# Recognition of a bacterial 4a-hydroxytetrahydrobiopterin dehydratase by a nanobody

The target was a bacterial 4a-hydroxytetrahydrobiopterin dehydratase, with the sequence: MWKEENNALERTYEFKTFVAAIAFMVNAAMYIDQMNHHPEWMNVYNKVIVKLQSHDAGNTVTEKDRELAKVLDKVYEEVMAK

The starting binder was a 124-residue nanobody: DVQLVESGGGLVQAGGSLRLSCAASGFTLSSYYMYWGRQAPGKGREWVSGINGDDDETAYASSVKGRFTISRDNAKNTLYLQMNNLKPEDTALYYCARADMILRGRSQEIELHWGQGTQVTVSS

The site on the target comprised a largely nonpolar helical face, including Val19, Ile22, Ala23, Met25, Val26, Ala29 and Met30, and a strand running from Glu40 to Asn43.

All structures and binding outcomes here came from computed models of the interface, not from measurement. Each step modified the current lead, the best design up to that point. Substituted residues belong to the binder and their contact partners to the target. Numbering is sequential along each chain and follows no antibody scheme.

1. The first step put isoleucine in place of Ser107 and tyrosine in place of Gln108. Both original CDR3 residues hydrogen-bonded to Trp41, with the serine also touching Glu40 and the glutamine Met42 and Asn43. Compared with the starting design, the pair was predicted to reduce affinity sharply. No reliable pose emerged, so disruption of the strand contacts remained a conjecture.

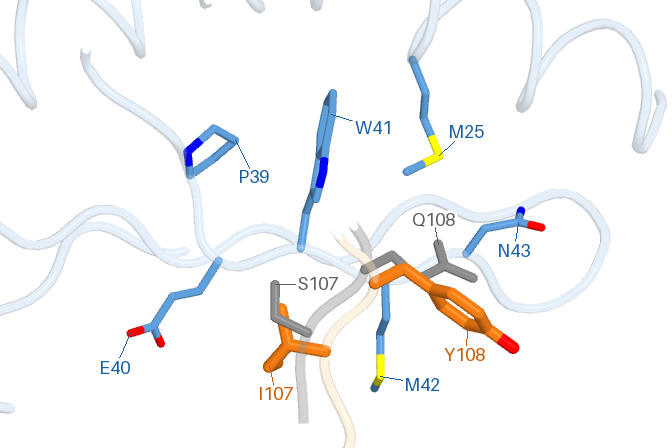
Isoleucine in place of Ser107 and tyrosine in place of Gln108 near target Glu40 to Asn43, with old side chains gray, new ones orange and target residues blue. In every panel, a dashed line is a polar contact in that particular model; the description keeps to bonds found in a majority of the models.

2. Tryptophan was tried in place of Tyr33, which lay against Ile22, Ala23 and Val26, alongside leucine in place of the strand-binding Gln108. With these substitutions, predicted binding weakened. The complex was too uncertain to show which was responsible.

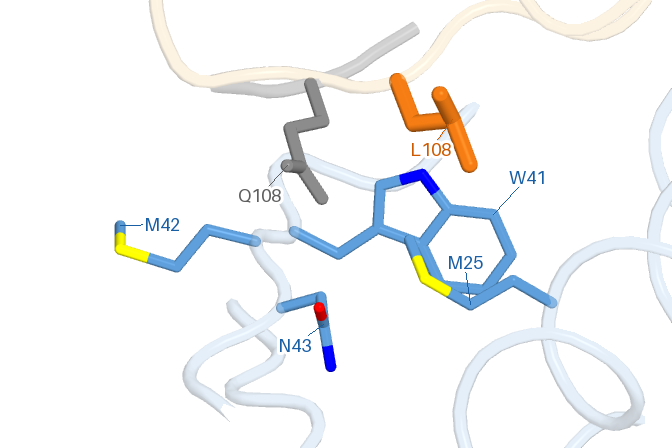
Leucine in place of Gln108, near target Met25, Trp41, Met42 and Asn43.

3. Valine went in place of both Tyr35, which touched Val26 and Met30, and Ile110, which touched Met25, Ala29 and Trp41. According to the model, this likely enhanced binding, and the variant became the current lead. Val35 only grazed the helix, while Val110 rested on Met25, Val26 and Ala29. Binder Leu103 gained contact with Met42 and Leu112 with Met30, suggesting that the smaller side chains let their neighbours settle.

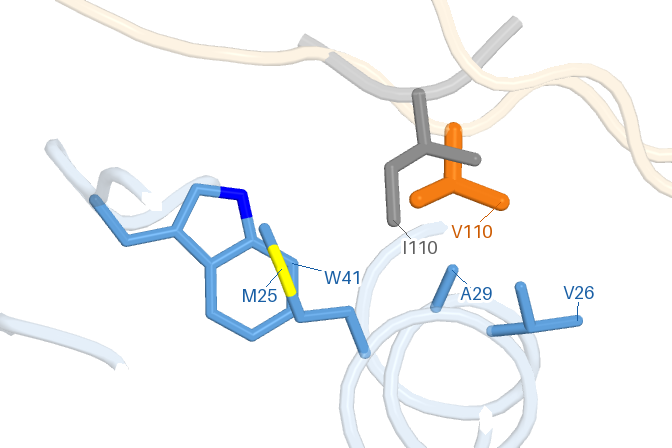
Valine in place of Ile110, near target Met25, Val26, Ala29 and Trp41.

4. This step put aspartate in place of Asn52, a CDR2 residue touching Val19, and valine in place of Ser107 beside Glu40 and Trp41. The pair was predicted to preserve affinity, and the current lead was retained. Both residues kept their packing, but Val107 lacked the hydrogen bond to the Trp41 backbone, and binder Gln108 shifted from Met42 and Asn43 toward Trp41. The strand contacts apparently allowed some rearrangement.

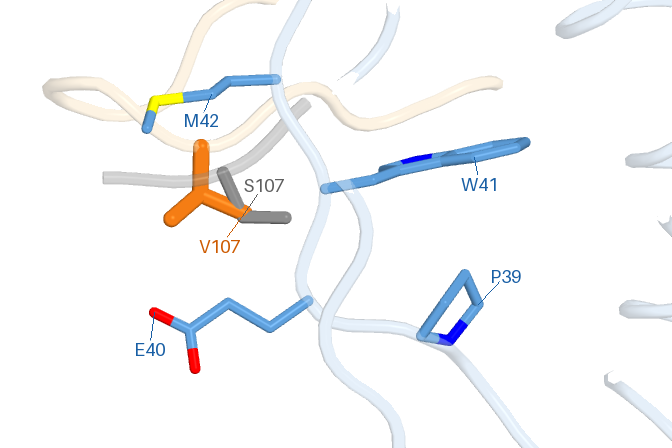
Valine in place of Ser107, near target Pro39 to Met42.

5. CDR3 received phenylalanine in place of Leu103, leucine in place of Val110 and valine in place of Leu112. Leu103 had touched Met42, while the other two covered the helix between Met25 and Met30. With these changes, computed binding weakened greatly. No dependable structure explained why, but keeping the residues hydrophobic was evidently not enough.

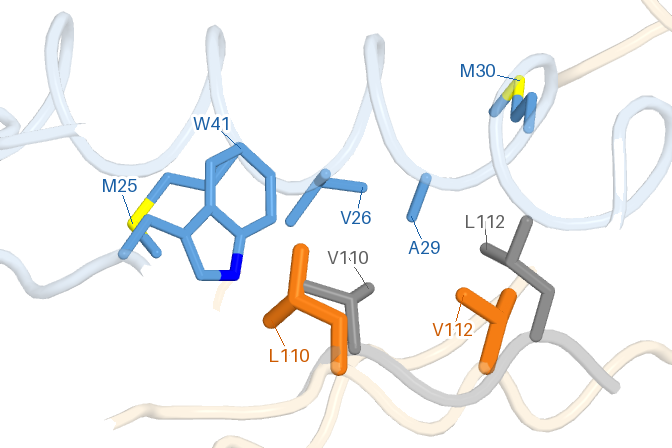
Leucine in place of Val110 and valine in place of Leu112, near target Met25, Val26, Ala29 and Met30.

6. Glycine went in place of Arg106, which skimmed Glu40 and Met42, and histidine in place of Leu112, which lay on Ala29 and Met30. The model indicated that this likely diminished binding. His112 kept both contacts and hydrogen-bonded to the Val26 backbone, while binder Ser107 lost its packing against Glu40. A polar ring on a nonpolar patch, or a loop loosened by glycine, could have been the cause.

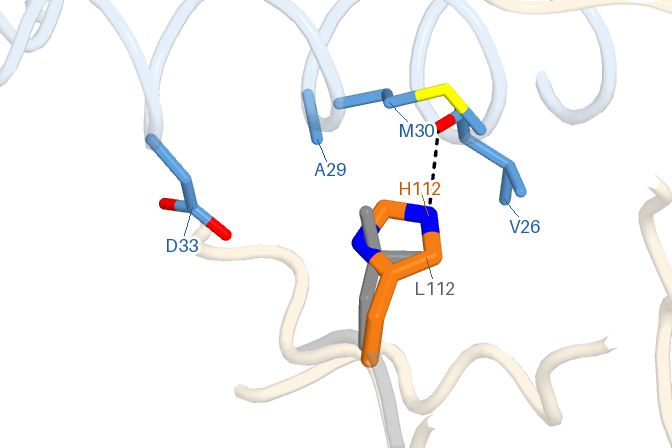
Histidine in place of Leu112, near target Val26, Ala29, Met30 and Asp33.

7. Glutamine in place of Gly50, which scarcely reached Asn27, was combined with tyrosine in place of Glu57, which touched Val19 and formed a salt bridge with Lys82, and tryptophan in place of Ala99, which touched Val26. Relative to the current lead, the set was predicted to reduce affinity. Gln50 and Trp99 reached more of the helix, but the Lys82 salt bridge disappeared, and binder Tyr33 and Asn52 lost Ala23 and Val19, respectively. The added bulk may have displaced the binder.

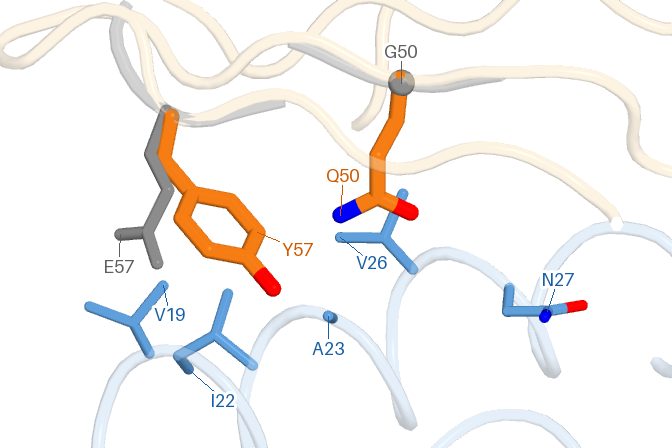
Tyrosine in place of Glu57 and glutamine in place of Gly50 near target Val19, Ala23 and Val26, with the old binder superposed on the new pose.

8. Leucine went in place of Gly50, near Asn27, and methionine in place of Val110, on Met25, Val26 and Ala29. With both, modelled binding held steady, and neither was carried forward. Met110 kept the same partners and Leu50 reached Ile22 and Val26, but binder Tyr33 left Ala23 and Val26 for Phe18. Gains and losses plausibly cancelled.

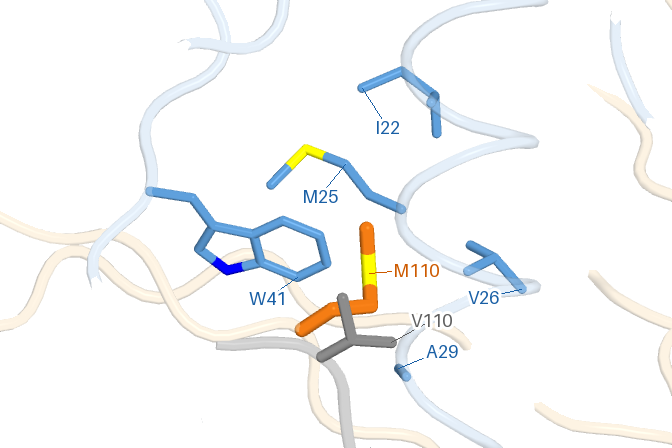
Methionine in place of Val110, near target Met25, Val26, Ala29 and Trp41.

9. Tyrosine went in place of both Glu57, the partner of Val19 and Lys82, and Arg106, at the fringe of Glu40 and Met42. By the model's account, this likely had no effect on binding, so the current lead stood. Tyr57 spread over Val19, Ala20 and Ala23, perhaps compensating for the lost salt bridge, while Tyr106 remained peripheral.

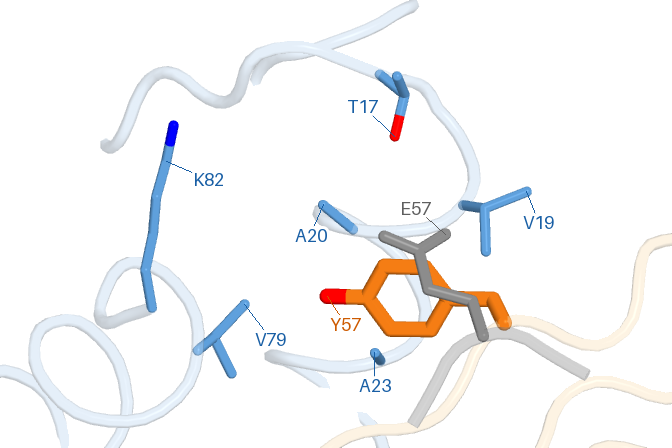
Tyrosine in place of Glu57, near target Val19, Ala20, Ala23 and Lys82.

10. Leucine in place of Gln108, which touched Met25 and bonded to the strand, was paired with phenylalanine in place of Leu112, on Ala29 and Met30. Affinity was predicted to fall below that of the current lead. Phe112 added contact with Val26, but Leu108 lost Met42, Asn43 and part of the backbone bonding to Trp41. Binder Met101, Leu103 and Ser107 also lost packing, suggesting that CDR3 had loosened.

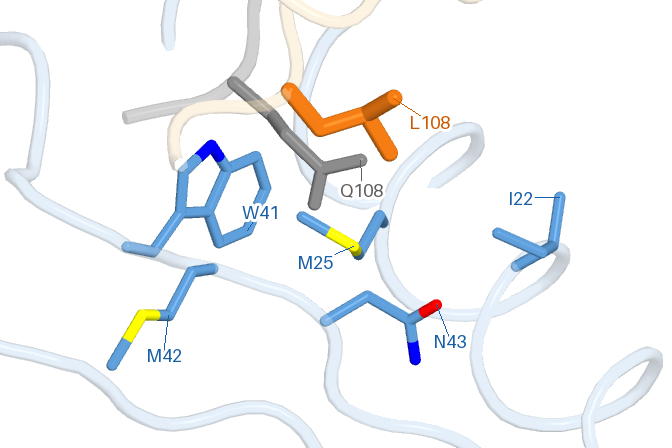
Leucine in place of Gln108, near target Ile22, Met25 and Trp41 to Asn43.

11. Alanine went in place of Thr58, which had no stable contact, and tyrosine in place of Ser107, beside Glu40 and Trp41. With this pair, predicted binding was about the same, and the current lead was kept. Tyr107 hydrogen-bonded to Glu40 and lay along Glu40 to Met42, which may have offset losing the serine's bond to Trp41.

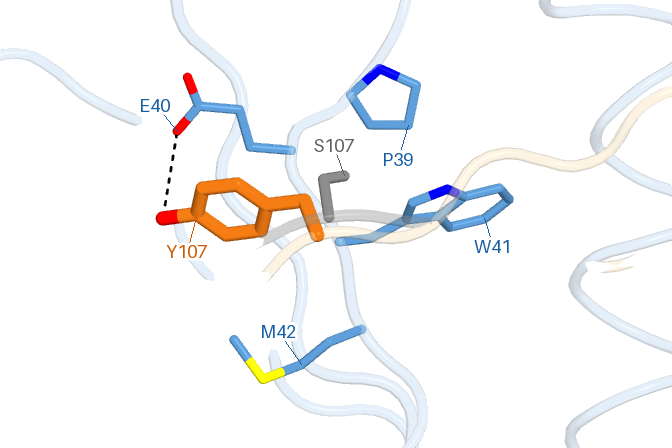
Tyrosine in place of Ser107, near target Pro39 to Met42.

12. This step put aspartate in place of Asn52, on Val19; valine in place of Ala99, on Val26; and histidine in place of Leu112, on Ala29 and Met30. The model suggested that binding likely diminished. Asp52 and Val99 kept their partners, whereas His112 touched only Val26. Since Asp52 had been tolerated in step 4, lost leucine packing was a plausible cause.

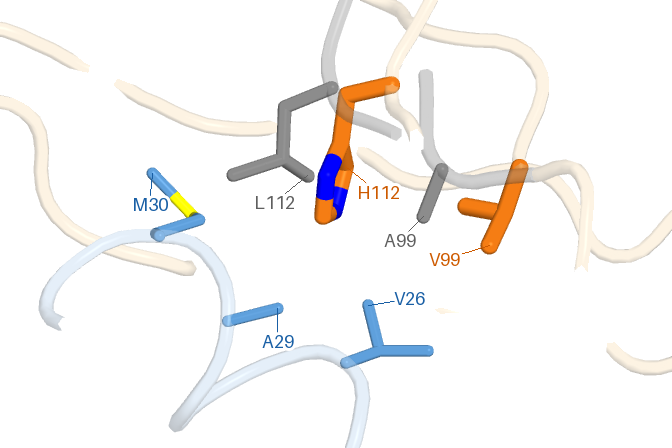
Histidine in place of Leu112 and valine in place of Ala99, near target Val26, Ala29 and Met30.

13. Phenylalanine went in place of Tyr33, which then touched Ala23 and Val26 and hydrogen-bonded to Asn27. With it came aspartate in place of Ser31 and glycine in place of Asp56, both at positions without steady contacts. The set was predicted to enhance affinity and became the current lead. Phe33 lay against Ile22 and Val26, and binder Trp47 gained Ala23 and Val26. Removing the hydroxyl may have suited this nonpolar surface, although Asp31 and Gly56, still out of contact, could have helped indirectly.

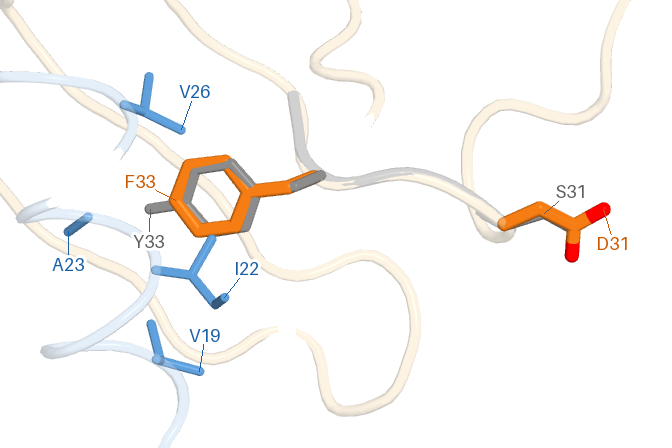
Phenylalanine in place of Tyr33 and aspartate in place of Ser31, with target Val19, Ile22, Ala23 and Val26 and the old binder superposed on the new pose.

14. Valine was tried in place of Ser107, on Glu40 and Trp41, with lysine in place of Val110, on Met25, Val26 and Ala29. With these substitutions, computed binding weakened severely. The binder could not be placed reliably, but Val107 had been tolerated in step 4, so burying a charge at position 110 was the likelier cause.

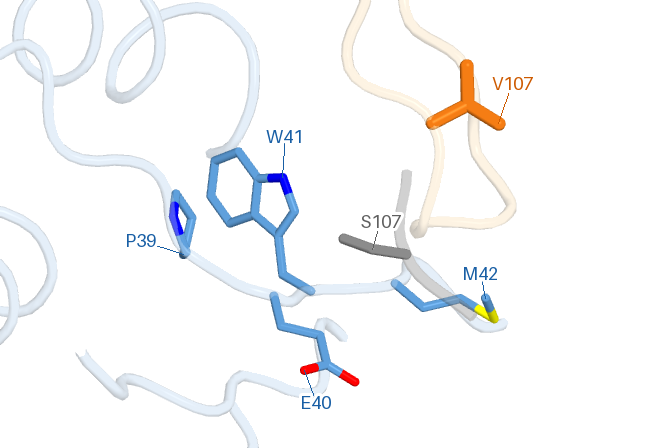
Valine in place of Ser107 near target Pro39 to Met42, with the variant superposed on the earlier pose.

15. Proline went in place of both Asp54 in CDR2 and Ile102 in CDR3, neither of which consistently touched the target. In the model, this likely enhanced binding, and the variant became the current lead. Neither proline made a steady contact, but binder Met101 now reached Ile22. Proline restricts the backbone, so one or both may have held a loop in a favorable shape.

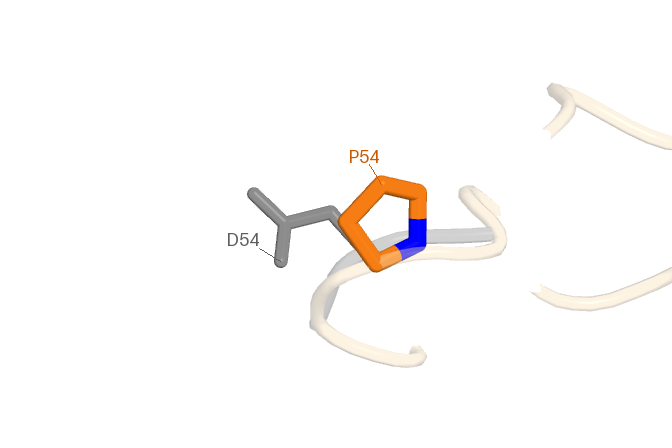
Proline in place of Asp54, with no target residue near enough to be drawn.

16. Tyrosine returned in place of Val35, now on Val26, and histidine went in place of Leu112, now on Val26 and Met30. Against the current lead, the pair was predicted to reduce affinity greatly. No trustworthy pose resulted, though earlier steps made both bulk at position 35 and polarity at 112 plausible causes.

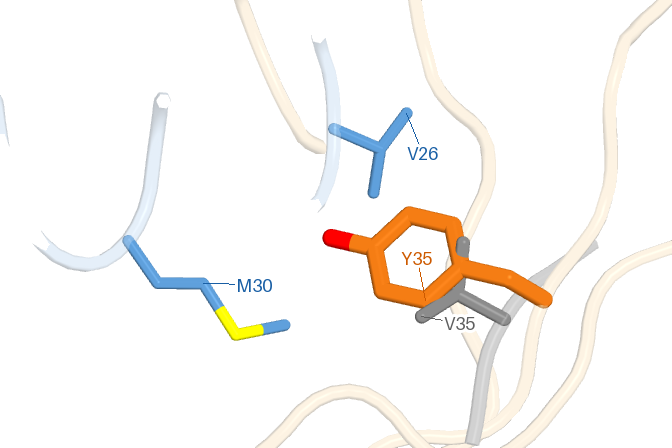
Tyrosine in place of Val35, near target Val26 and Met30.

17. Valine went in place of Ala59, which brushed Val19 and Ala23; arginine in place of Ser107, on Glu40 and Trp41; and methionine in place of Val110, on Met25, Val26 and Ala29. With all three, predicted binding fell steeply. Val59 engaged its partners more fully, Met110 kept the same ones, and Arg107 retained Glu40 but lost the bond to Trp41. That loss had been tolerated before, so the contacts did not explain the drop.

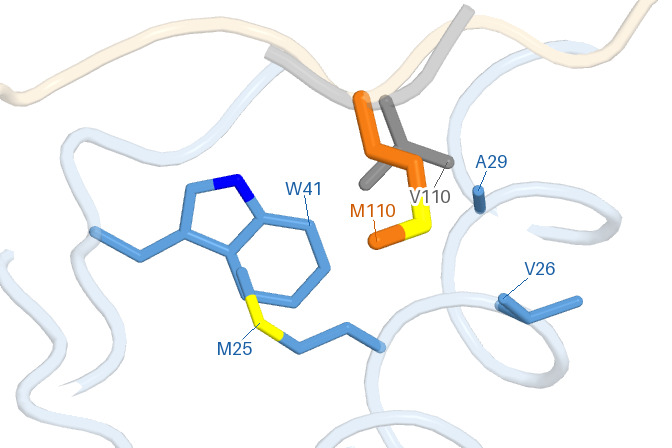
Methionine in place of Val110, with target Met25, Val26, Ala29 and Trp41.

18. Valine went in place of Asn52, on Val19, and alanine in place of Met101, on Ile22 and Met25. Judging by the model, binding likely diminished greatly. Val52 kept its partner, but Ala101 hardly reached Ile22, and binder Val35, Trp47 and Ser107 each lost packing. The long methionine had probably helped seat the binder, although its effect was not isolated.

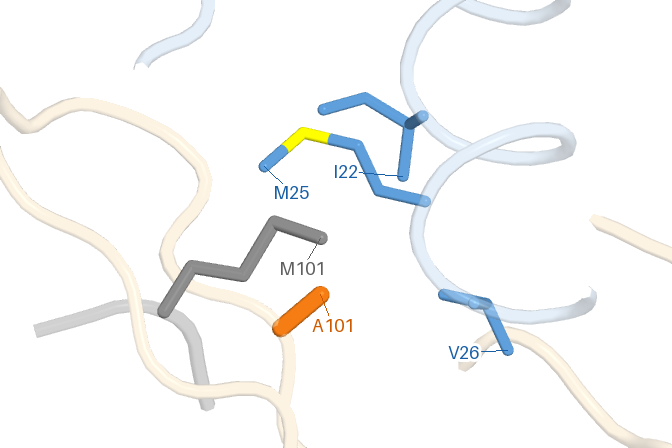
Alanine in place of Met101, near target Ile22, Met25 and Val26.

The best design came from step 15 and was predicted to bind far better than the start, with moderate confidence in its modelled interface. It carried Val35 and Val110 from step 3, Asp31, Phe33 and Gly56 from step 13, and Pro54 and Pro102 from step 15.

Its sequence was: DVQLVESGGGLVQAGGSLRLSCAASGFTLSDYFMVWGRQAPGKGREWVSGINGPDGETAYASSVKGRFTISRDNAKNTLYLQMNNLKPEDTALYYCARADMPLRGRSQEVELHWGQGTQVTVSS

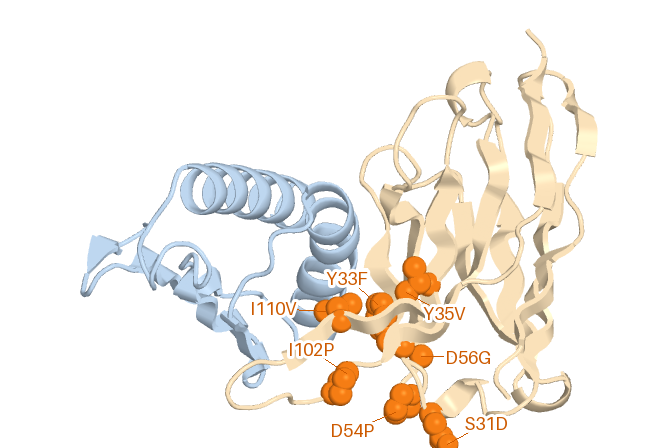
The final complex, with the target pale blue, the binder pale orange and side chains that differ from the start as orange spheres.

On the target helix, the predictions favored a fitted nonpolar surface: aromatic binder residues at 33 and 47, compact valines at 35 and 110, a long methionine at 101 and leucine at 112, with framework Trp114 also covering target Met30. Along the target strand, they favored glutamine at binder position 108, paired backbone to backbone with Trp41, while 107 accommodated serine, valine or tyrosine. Outside the contact surface, they favored the proline pair at 54 and 102.

The predictions disfavored designs that replaced binder Gln108 or Leu112, shortened Met101, placed tryptophan at 33 or 99, or put a positive charge at 107 or 110. Because substitutions always came in groups, each preference at a single position remained an inference.